# Designing a nanobody against a DUF86 domain-containing protein

Target, a bacterial DUF86 domain-containing protein: MRDYKLYLSDILESAKKILDYTKNITYDEFMLDSKTIDAVVRNLEIIGEAANKIPEKITALYPEIPWRSMIGMRNLLVHEYFGVSIKIIWETIKRDIPDLIKKIENINL

Starting nanobody, numbered sequentially along the chain: QVQLQESGGGLVQAGGSLRLSCAASGNPDDLRVMGWYRQAPGKEREFVAAINTLGLTAYADSVKGRFTISRDNAKNTVYLQMNSLKPEDTAVYYCASRGREYWGQGTQVTVSS

A model of the two together, with the target as the first chain:
Amino acid sequence: MRDYKLYLSDILESAKKILDYTKNITYDEFMLDSKTIDAVVRNLEIIGEAANKIPEKITALYPEIPWRSMIGMRNLLVHEYFGVSIKIIWETIKRDIPDLIKKIENINL
Amino acid sequence: QVQLQESGGGLVQAGGSLRLSCAASGNPDDLRVMGWYRQAPGKEREFVAAINTLGLTAYADSVKGRFTISRDNAKNTVYLQMNSLKPEDTAVYYCASRGREYWGQGTQVTVSS
Repeated sequence: MRDYKLYLSDILESAKKILDYTKNITYDEFMLDSKTIDAVVRNLEIIGEAANKIPEKITALYPEIPWRSMIGMRNLLVHEYFGVSIKIIWETIKRDIPDLIKKIENINL
Repeated sequence: QVQLQESGGGLVQAGGSLRLSCAASGNPDDLRVMGWYRQAPGKEREFVAAINTLGLTAYADSVKGRFTISRDNAKNTVYLQMNSLKPEDTAVYYCASRGREYWGQGTQVTVSS
């Protein structure tokens, strides 16, 4: 079984990829860039999968990290992808992802 | 590396038209979404229009219905047809690729009243 720190590293890596893929673009440009949208969606799914594999005894130590939100976003994308607006994905990128990175980086990895 | 060269700017009367062109070269992945931004004196650059390789477009509300973006994929050239120009359209217009990562040198558009 993987060390939970490997799953935290996976979350951090995927979150940083999302920021790198979407730096310097606007929402209007994001909507036109299906390759970047697909890459972002894949990394959001990776984040949720990794979060779901971290034991509760570990997630309880870091209540400031939005574990349920990460898992919830992955579940929405898997089951209702075309029902999830591109705007919601964009807001996640701009509001939640930078905050997640800061919170994960505060963990001693 | 991406290179972008704008042309077609100038002085035009209010109500008139101009057509801007942007010749692009570089990695095709960096040219998937191309567009135009503009910057008026003392203001931040603002989004104007964008187009992808399939011809799908997006426009800022302030130009919708008056400006039309198009592209010629064979020539790697993007065009901005600007109709019904207003004095508030006066700005330096920048061709851009991959959002705001790559910029041209800009072309001045001045709309006189």

None of these binders has been made or assayed, so every structure and binding effect is a computed prediction.

## The CDR3 loop and its surroundings

What happens if the binder's Arg100, in CDR3, becomes another positive residue through p.Arg100Lys?

Prediction: binding is essentially unchanged, and the starting design remains the current lead. Arg100 packs against the target's Asn24, and their backbones share a hydrogen bond. Lysine loses the packing but keeps the bond, which suggests that the packing adds little here.

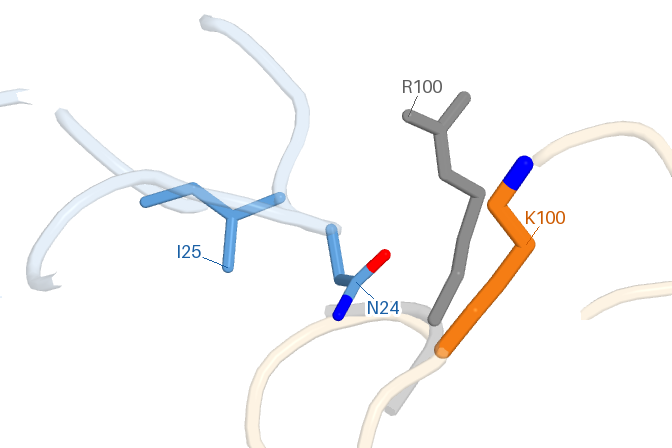
The p.Arg100Lys edit near target Asn24 and Ile25, with the old side chain gray, the new one orange and target residues blue. The close-ups each come from a single predicted structure, whose polar contacts are dashed; the discussion ignores those that don't recur across predictions.

How about a ring at the same position, p.Arg100His?

Prediction: this edit is expected to hurt, so it is dropped. The model can no longer place the binder reliably, leaving no trustworthy contacts to compare. Histidine is shorter than arginine or lysine and mostly uncharged, so length or charge may matter beside the target's Asn24.

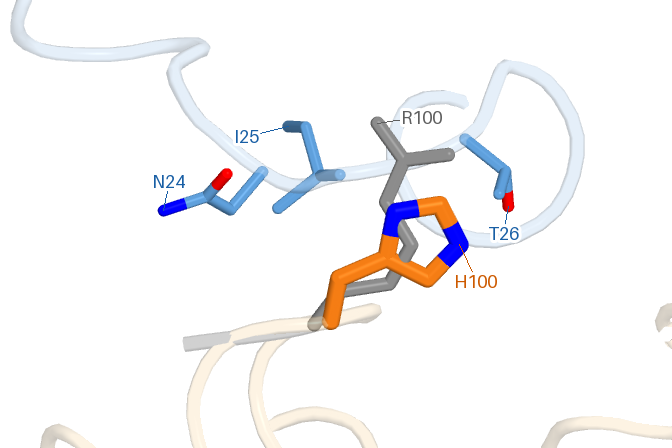
The p.Arg100His edit beside target Asn24, Ile25 and Thr26.

What comes of pairing p.Ile51Val in CDR2 with p.Ser97Asn in CDR3?

Prediction: the pair strengthens binding in the model, and both edits enter the current lead. Binder position 51 only grazes the target's Leu32 before and after, while Asn97 brushes the target's Glu29 where serine had no steady contact.

The larger changes lie elsewhere. The binder's Arg98 gains a hydrogen bond to the backbone of target Tyr21 and packs against Ile25 and Asp33. The binder's Tyr37 and Phe47 stop packing on Glu29. Its Arg100 gives up the backbone-to-backbone bond, though it still hydrogen-bonds to Asn24's backbone and now forms a salt bridge with Glu29. CDR3 seems to have resettled, but neither edit can take the credit alone.

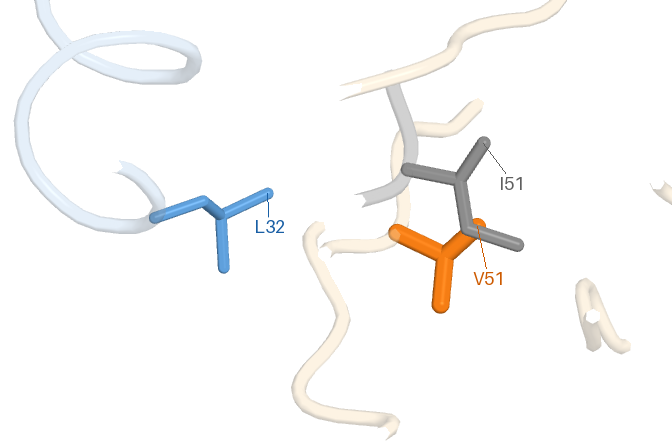
The p.Ile51Val edit near target Leu32.

In this new setting, what does the small, polar side chain of p.Arg100Thr do?

Prediction: the effect is negative, and arginine stays. Threonine packs on the target's Asn24 and hydrogen-bonds to its backbone, even restoring the backbone-to-backbone bond. However, the salt bridge to Glu29 disappears, and the binder's Arg98 stops packing on target Asp33. Closer contact with Asn24 apparently cannot repay those losses.

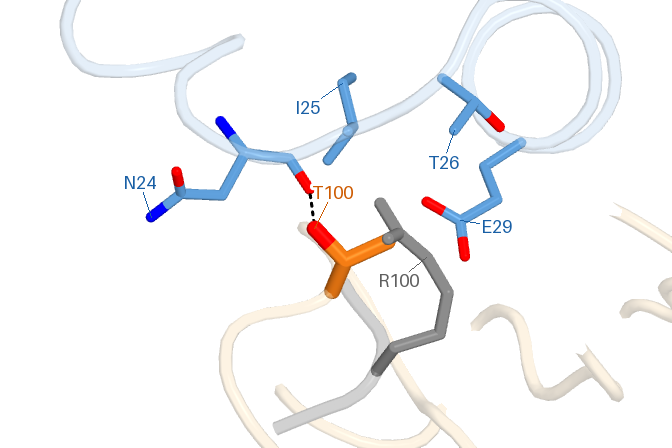
The p.Arg100Thr edit with target Asn24, Ile25, Thr26 and Glu29.

## Around the target's Asp33 and Glu29

Can an aromatic residue stand in for the binder's Arg32, in CDR1, through p.Arg32Tyr?

Prediction: the variant is far less likely to bind, by the model, and is set aside. Arg32 forms a salt bridge with the target's Asp33, hydrogen-bonds to Thr36 and packs on Lys35 despite their like charges. With tyrosine, no dependable pose emerges. It offers bulk and a hydroxyl, but no charge to pair with Asp33.

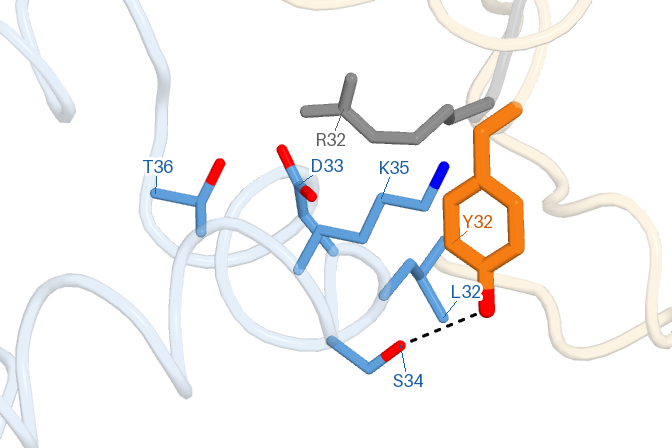
The p.Arg32Tyr edit among target Leu32, Asp33, Ser34, Lys35 and Thr36.

What if that side chain is trimmed instead, with p.Arg32Ala?

Prediction: binding is expected to weaken sharply, so Arg32 is retained. The binder's placement again becomes uncertain. Alanine removes any repulsion from the target's Lys35, but cannot reach Asp33 or Thr36 as arginine does. Since large and small neutral residues both fare badly, arginine's charge and hydrogen bonding probably outweigh that repulsion.

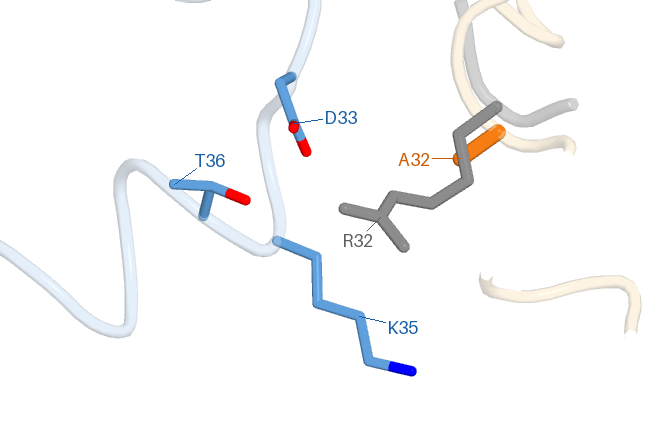
The p.Arg32Ala edit facing target Asp33, Lys35 and Thr36.

Back in CDR3, how does a long but uncharged side chain fare, as in p.Arg98Met?

Prediction: it is far inferior by the score and is not kept. Besides packing on the target's Ile25 and Asp33, Arg98 makes a salt bridge with Asp33 and hydrogen bonds to Thr36 and the backbone of Tyr21. The methionine variant has no credible docked position. Methionine can mimic arginine's greasy stem, so the charged tip is likely what counts.

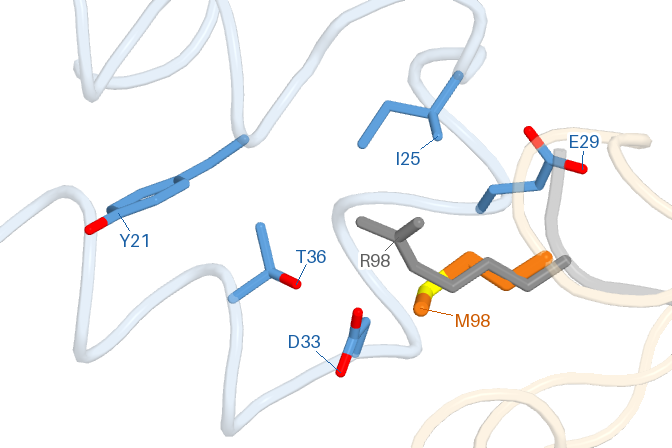
The p.Arg98Met edit with target Tyr21, Ile25, Glu29, Asp33 and Thr36.

The binder's Val33 lies in CDR1; what would p.Val33His do there?

Prediction: the effect is strongly negative, and valine stays. Valine nestles against the target's Glu29, Leu32 and Asp33, whereas histidine leaves the model unsure how the proteins meet. A broad, polar ring may fit poorly where a branched hydrocarbon sat.

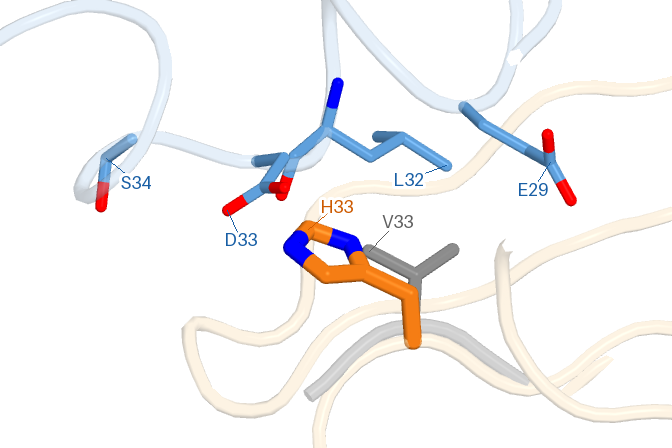
The p.Val33His variant laid onto the earlier design's pose, near target Glu29, Leu32, Asp33 and Ser34.

What if CDR3 is stiffened with p.Arg100Pro?

Prediction: the edit weakens modelled binding and is discarded. Arginine's links to the target's Glu29 and Asn24 give way to an unresolved pose. Proline has neither a charge nor a backbone NH, and it may also distort the loop.

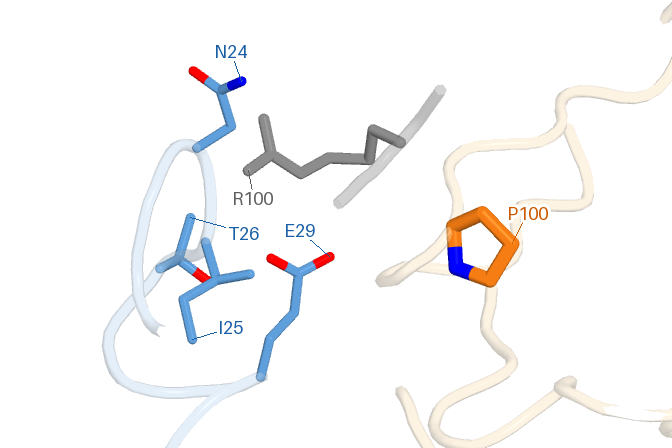
The p.Arg100Pro variant superimposed on the earlier design's pose, by target Asn24, Ile25, Thr26 and Glu29.

And if the loop is loosened with p.Arg100Gly?

Prediction: this too is expected to hurt, leaving the current lead in place. No reliable complex is found. Rigid proline, flexible glycine and polar threonine all lack the means to form a salt bridge with target Glu29, a plausible common cause.

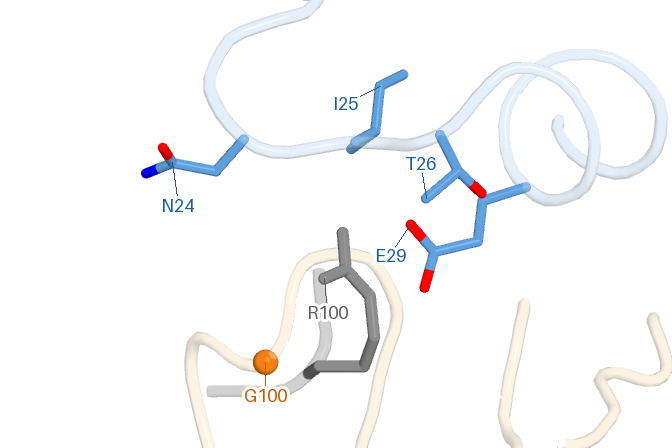
The p.Arg100Gly edit next to target Asn24, Ile25, Thr26 and Glu29.

Binder position 33 touches two acidic target residues, so what does p.Val33Arg bring?

Prediction: the variant is much less likely to bind, by the model, and goes no further. Valine's packing on target Glu29, Leu32 and Asp33 is replaced by no clear binding mode. As with histidine, the site seems to resist a large polar group, even one of complementary charge.

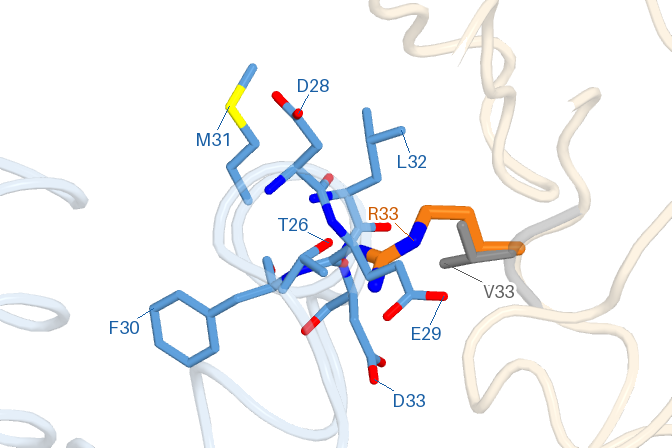
The p.Val33Arg variant placed on the earlier design's pose, with target Thr26 and Asp28 through Asp33.

## CDR2 and the loops beside it

What follows from removing a CDR2 side chain with p.Leu56Gly?

Prediction: the effect is positive, and Gly56 joins the current lead. Both leucine and glycine make only glancing contact with the target's Leu32, so the contacts do not explain the gain. Glycine might let the loop turn more comfortably, but that is conjecture.

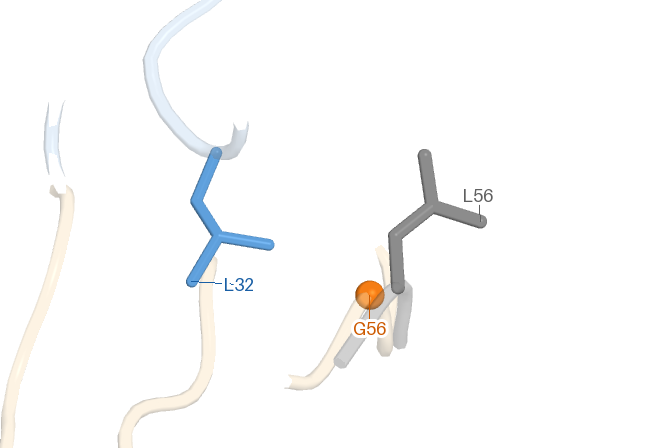
The p.Leu56Gly edit near target Leu32.

With these edits in place, how does p.Arg100Lys fare now?

Prediction: it is far inferior by the score, so arginine remains. Lysine keeps both the hydrogen bond to target Asn24's backbone and the salt bridge to Glu29, and the binder's Tyr37 even gains a hydrogen bond to Glu29. Nothing in these contacts accounts for the drop. Charge alone is evidently insufficient, and an edit that is neutral in one design can be costly in another.

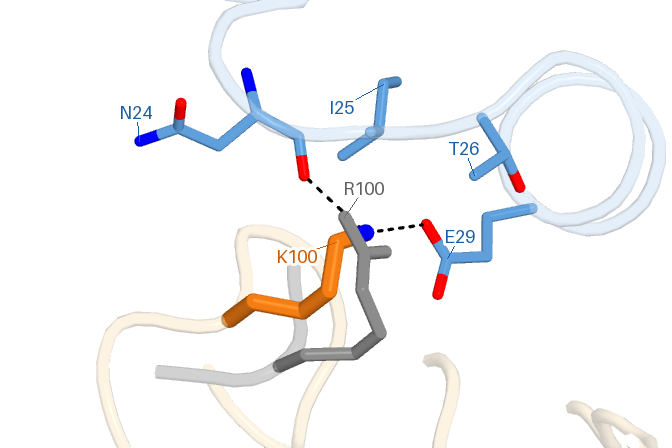
The p.Arg100Lys edit with target Asn24, Ile25, Thr26 and Glu29.

What does a larger hydrophobic residue in CDR2 do, through p.Ala50Ile?

Prediction: it is expected to help, and this variant becomes the current lead. Alanine hardly reaches the target's Leu32, while isoleucine packs against Asp28, Glu29 and Leu32. It probably fills spare room between the leucine and the carbon stems of the two acids. The binder's Val33 loses its contact with Glu29, apparently an affordable trade.

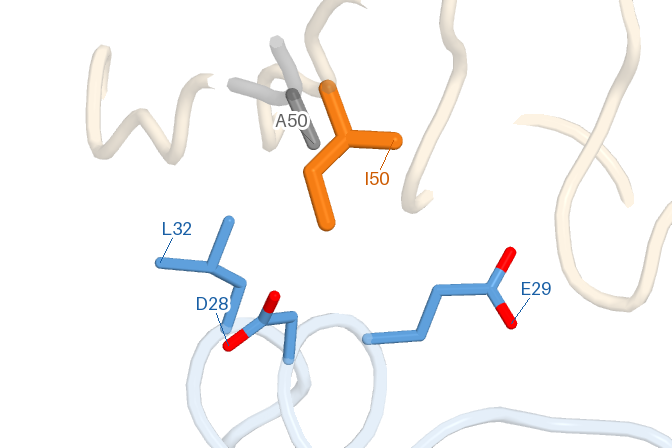
The p.Ala50Ile edit against target Asp28, Glu29 and Leu32.

Does CDR3 respond the same way to added bulk, with p.Gly99Phe?

Prediction: binding weakens greatly in the model, and glycine is kept. The backbone of Gly99 hydrogen-bonds to the target's Glu29, but with phenylalanine the docking becomes unreliable. The ring may crowd the target, or the loop may need a shape that only glycine adopts easily.

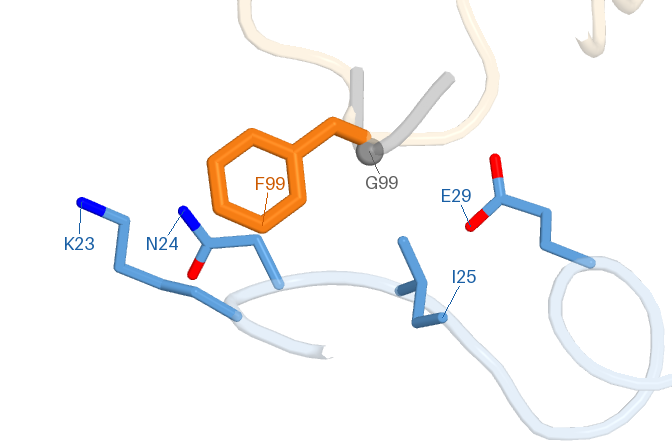
The p.Gly99Phe variant overlaid on the earlier design's pose, near target Lys23, Asn24, Ile25 and Glu29.

What if the isoleucine moves within CDR2, combining p.Ile50Ala with p.Ala58Ile?

Prediction: the combined effect is strongly negative, and neither edit is adopted. In the current lead, Ile50 covers target Asp28, Glu29 and Leu32, and Ala58 rests on Asp28; the variant has no convincing pose. Reverting position 50 presumably forfeits its packing. Yet earlier designs docked with Ala50, so crowding by Ile58 is also a likely contributor.

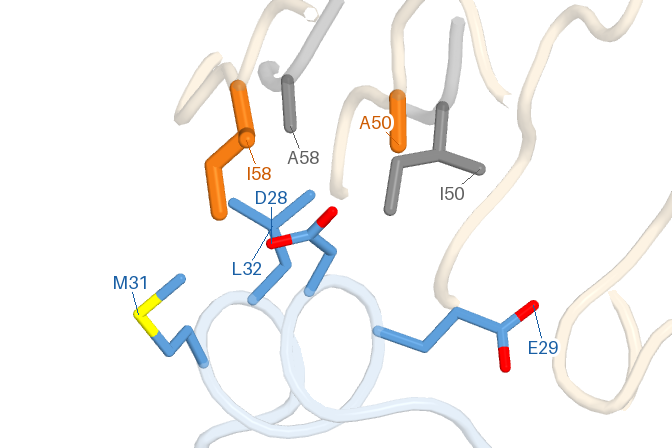
The p.Ala58Ile and p.Ile50Ala edits with target Asp28, Glu29, Met31 and Leu32.

What does one extra carbon at binder position 33 do, with p.Val33Ile?

Prediction: the variant is more likely to bind, by the model, and takes over as the current lead. Valine now packs only on the target's Leu32 and Asp33; isoleucine keeps both and regains Glu29. Unlike histidine or arginine, it adds reach while staying branched and nonpolar, which probably explains the fit.

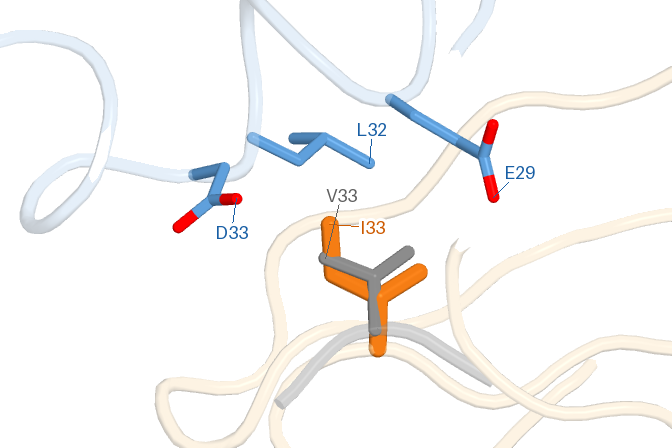
The p.Val33Ile edit against target Glu29, Leu32 and Asp33.

## The whole interface

The best design carries p.Val33Ile, p.Ala50Ile, p.Ile51Val, p.Leu56Gly and p.Ser97Asn. It is predicted to bind far better than the start, with a confidently modelled interface.

Final nanobody: QVQLQESGGGLVQAGGSLRLSCAASGNPDDLRIMGWYRQAPGKEREFVAIVNTLGGTAYADSVKGRFTISRDNAKNTVYLQMNSLKPEDTAVYYCANRGREYWGQGTQVTVSS

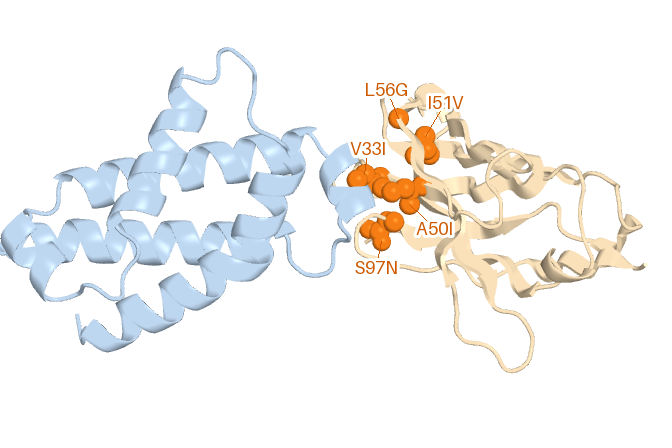
The final complex, with the target pale blue, the binder pale orange and side chains that differ from the start as orange spheres.

What does this target want from a binder? The predictions favor arginine at binder positions 32 and 98, both pairing with the target's Asp33 and hydrogen-bonding to Thr36, and at 100, linking Glu29 and the backbone of Asn24. They favor branched hydrophobic residues, here isoleucines, at 33 and 50, against the helical surface around target Glu29 and Leu32. Glycine is preferred at 99 and 56, and Val51 and Asn97 are supported only as a pair. The binder's Asp29 salt bridge to Lys35 and its Asn52 hydrogen bond to Leu32's backbone persist, though neither residue was varied.

The predictions argue against neutral replacements for the three arginines, lysine at 100 in the improved design, large polar residues at 33, and bulk at 99 or, less certainly, at 58.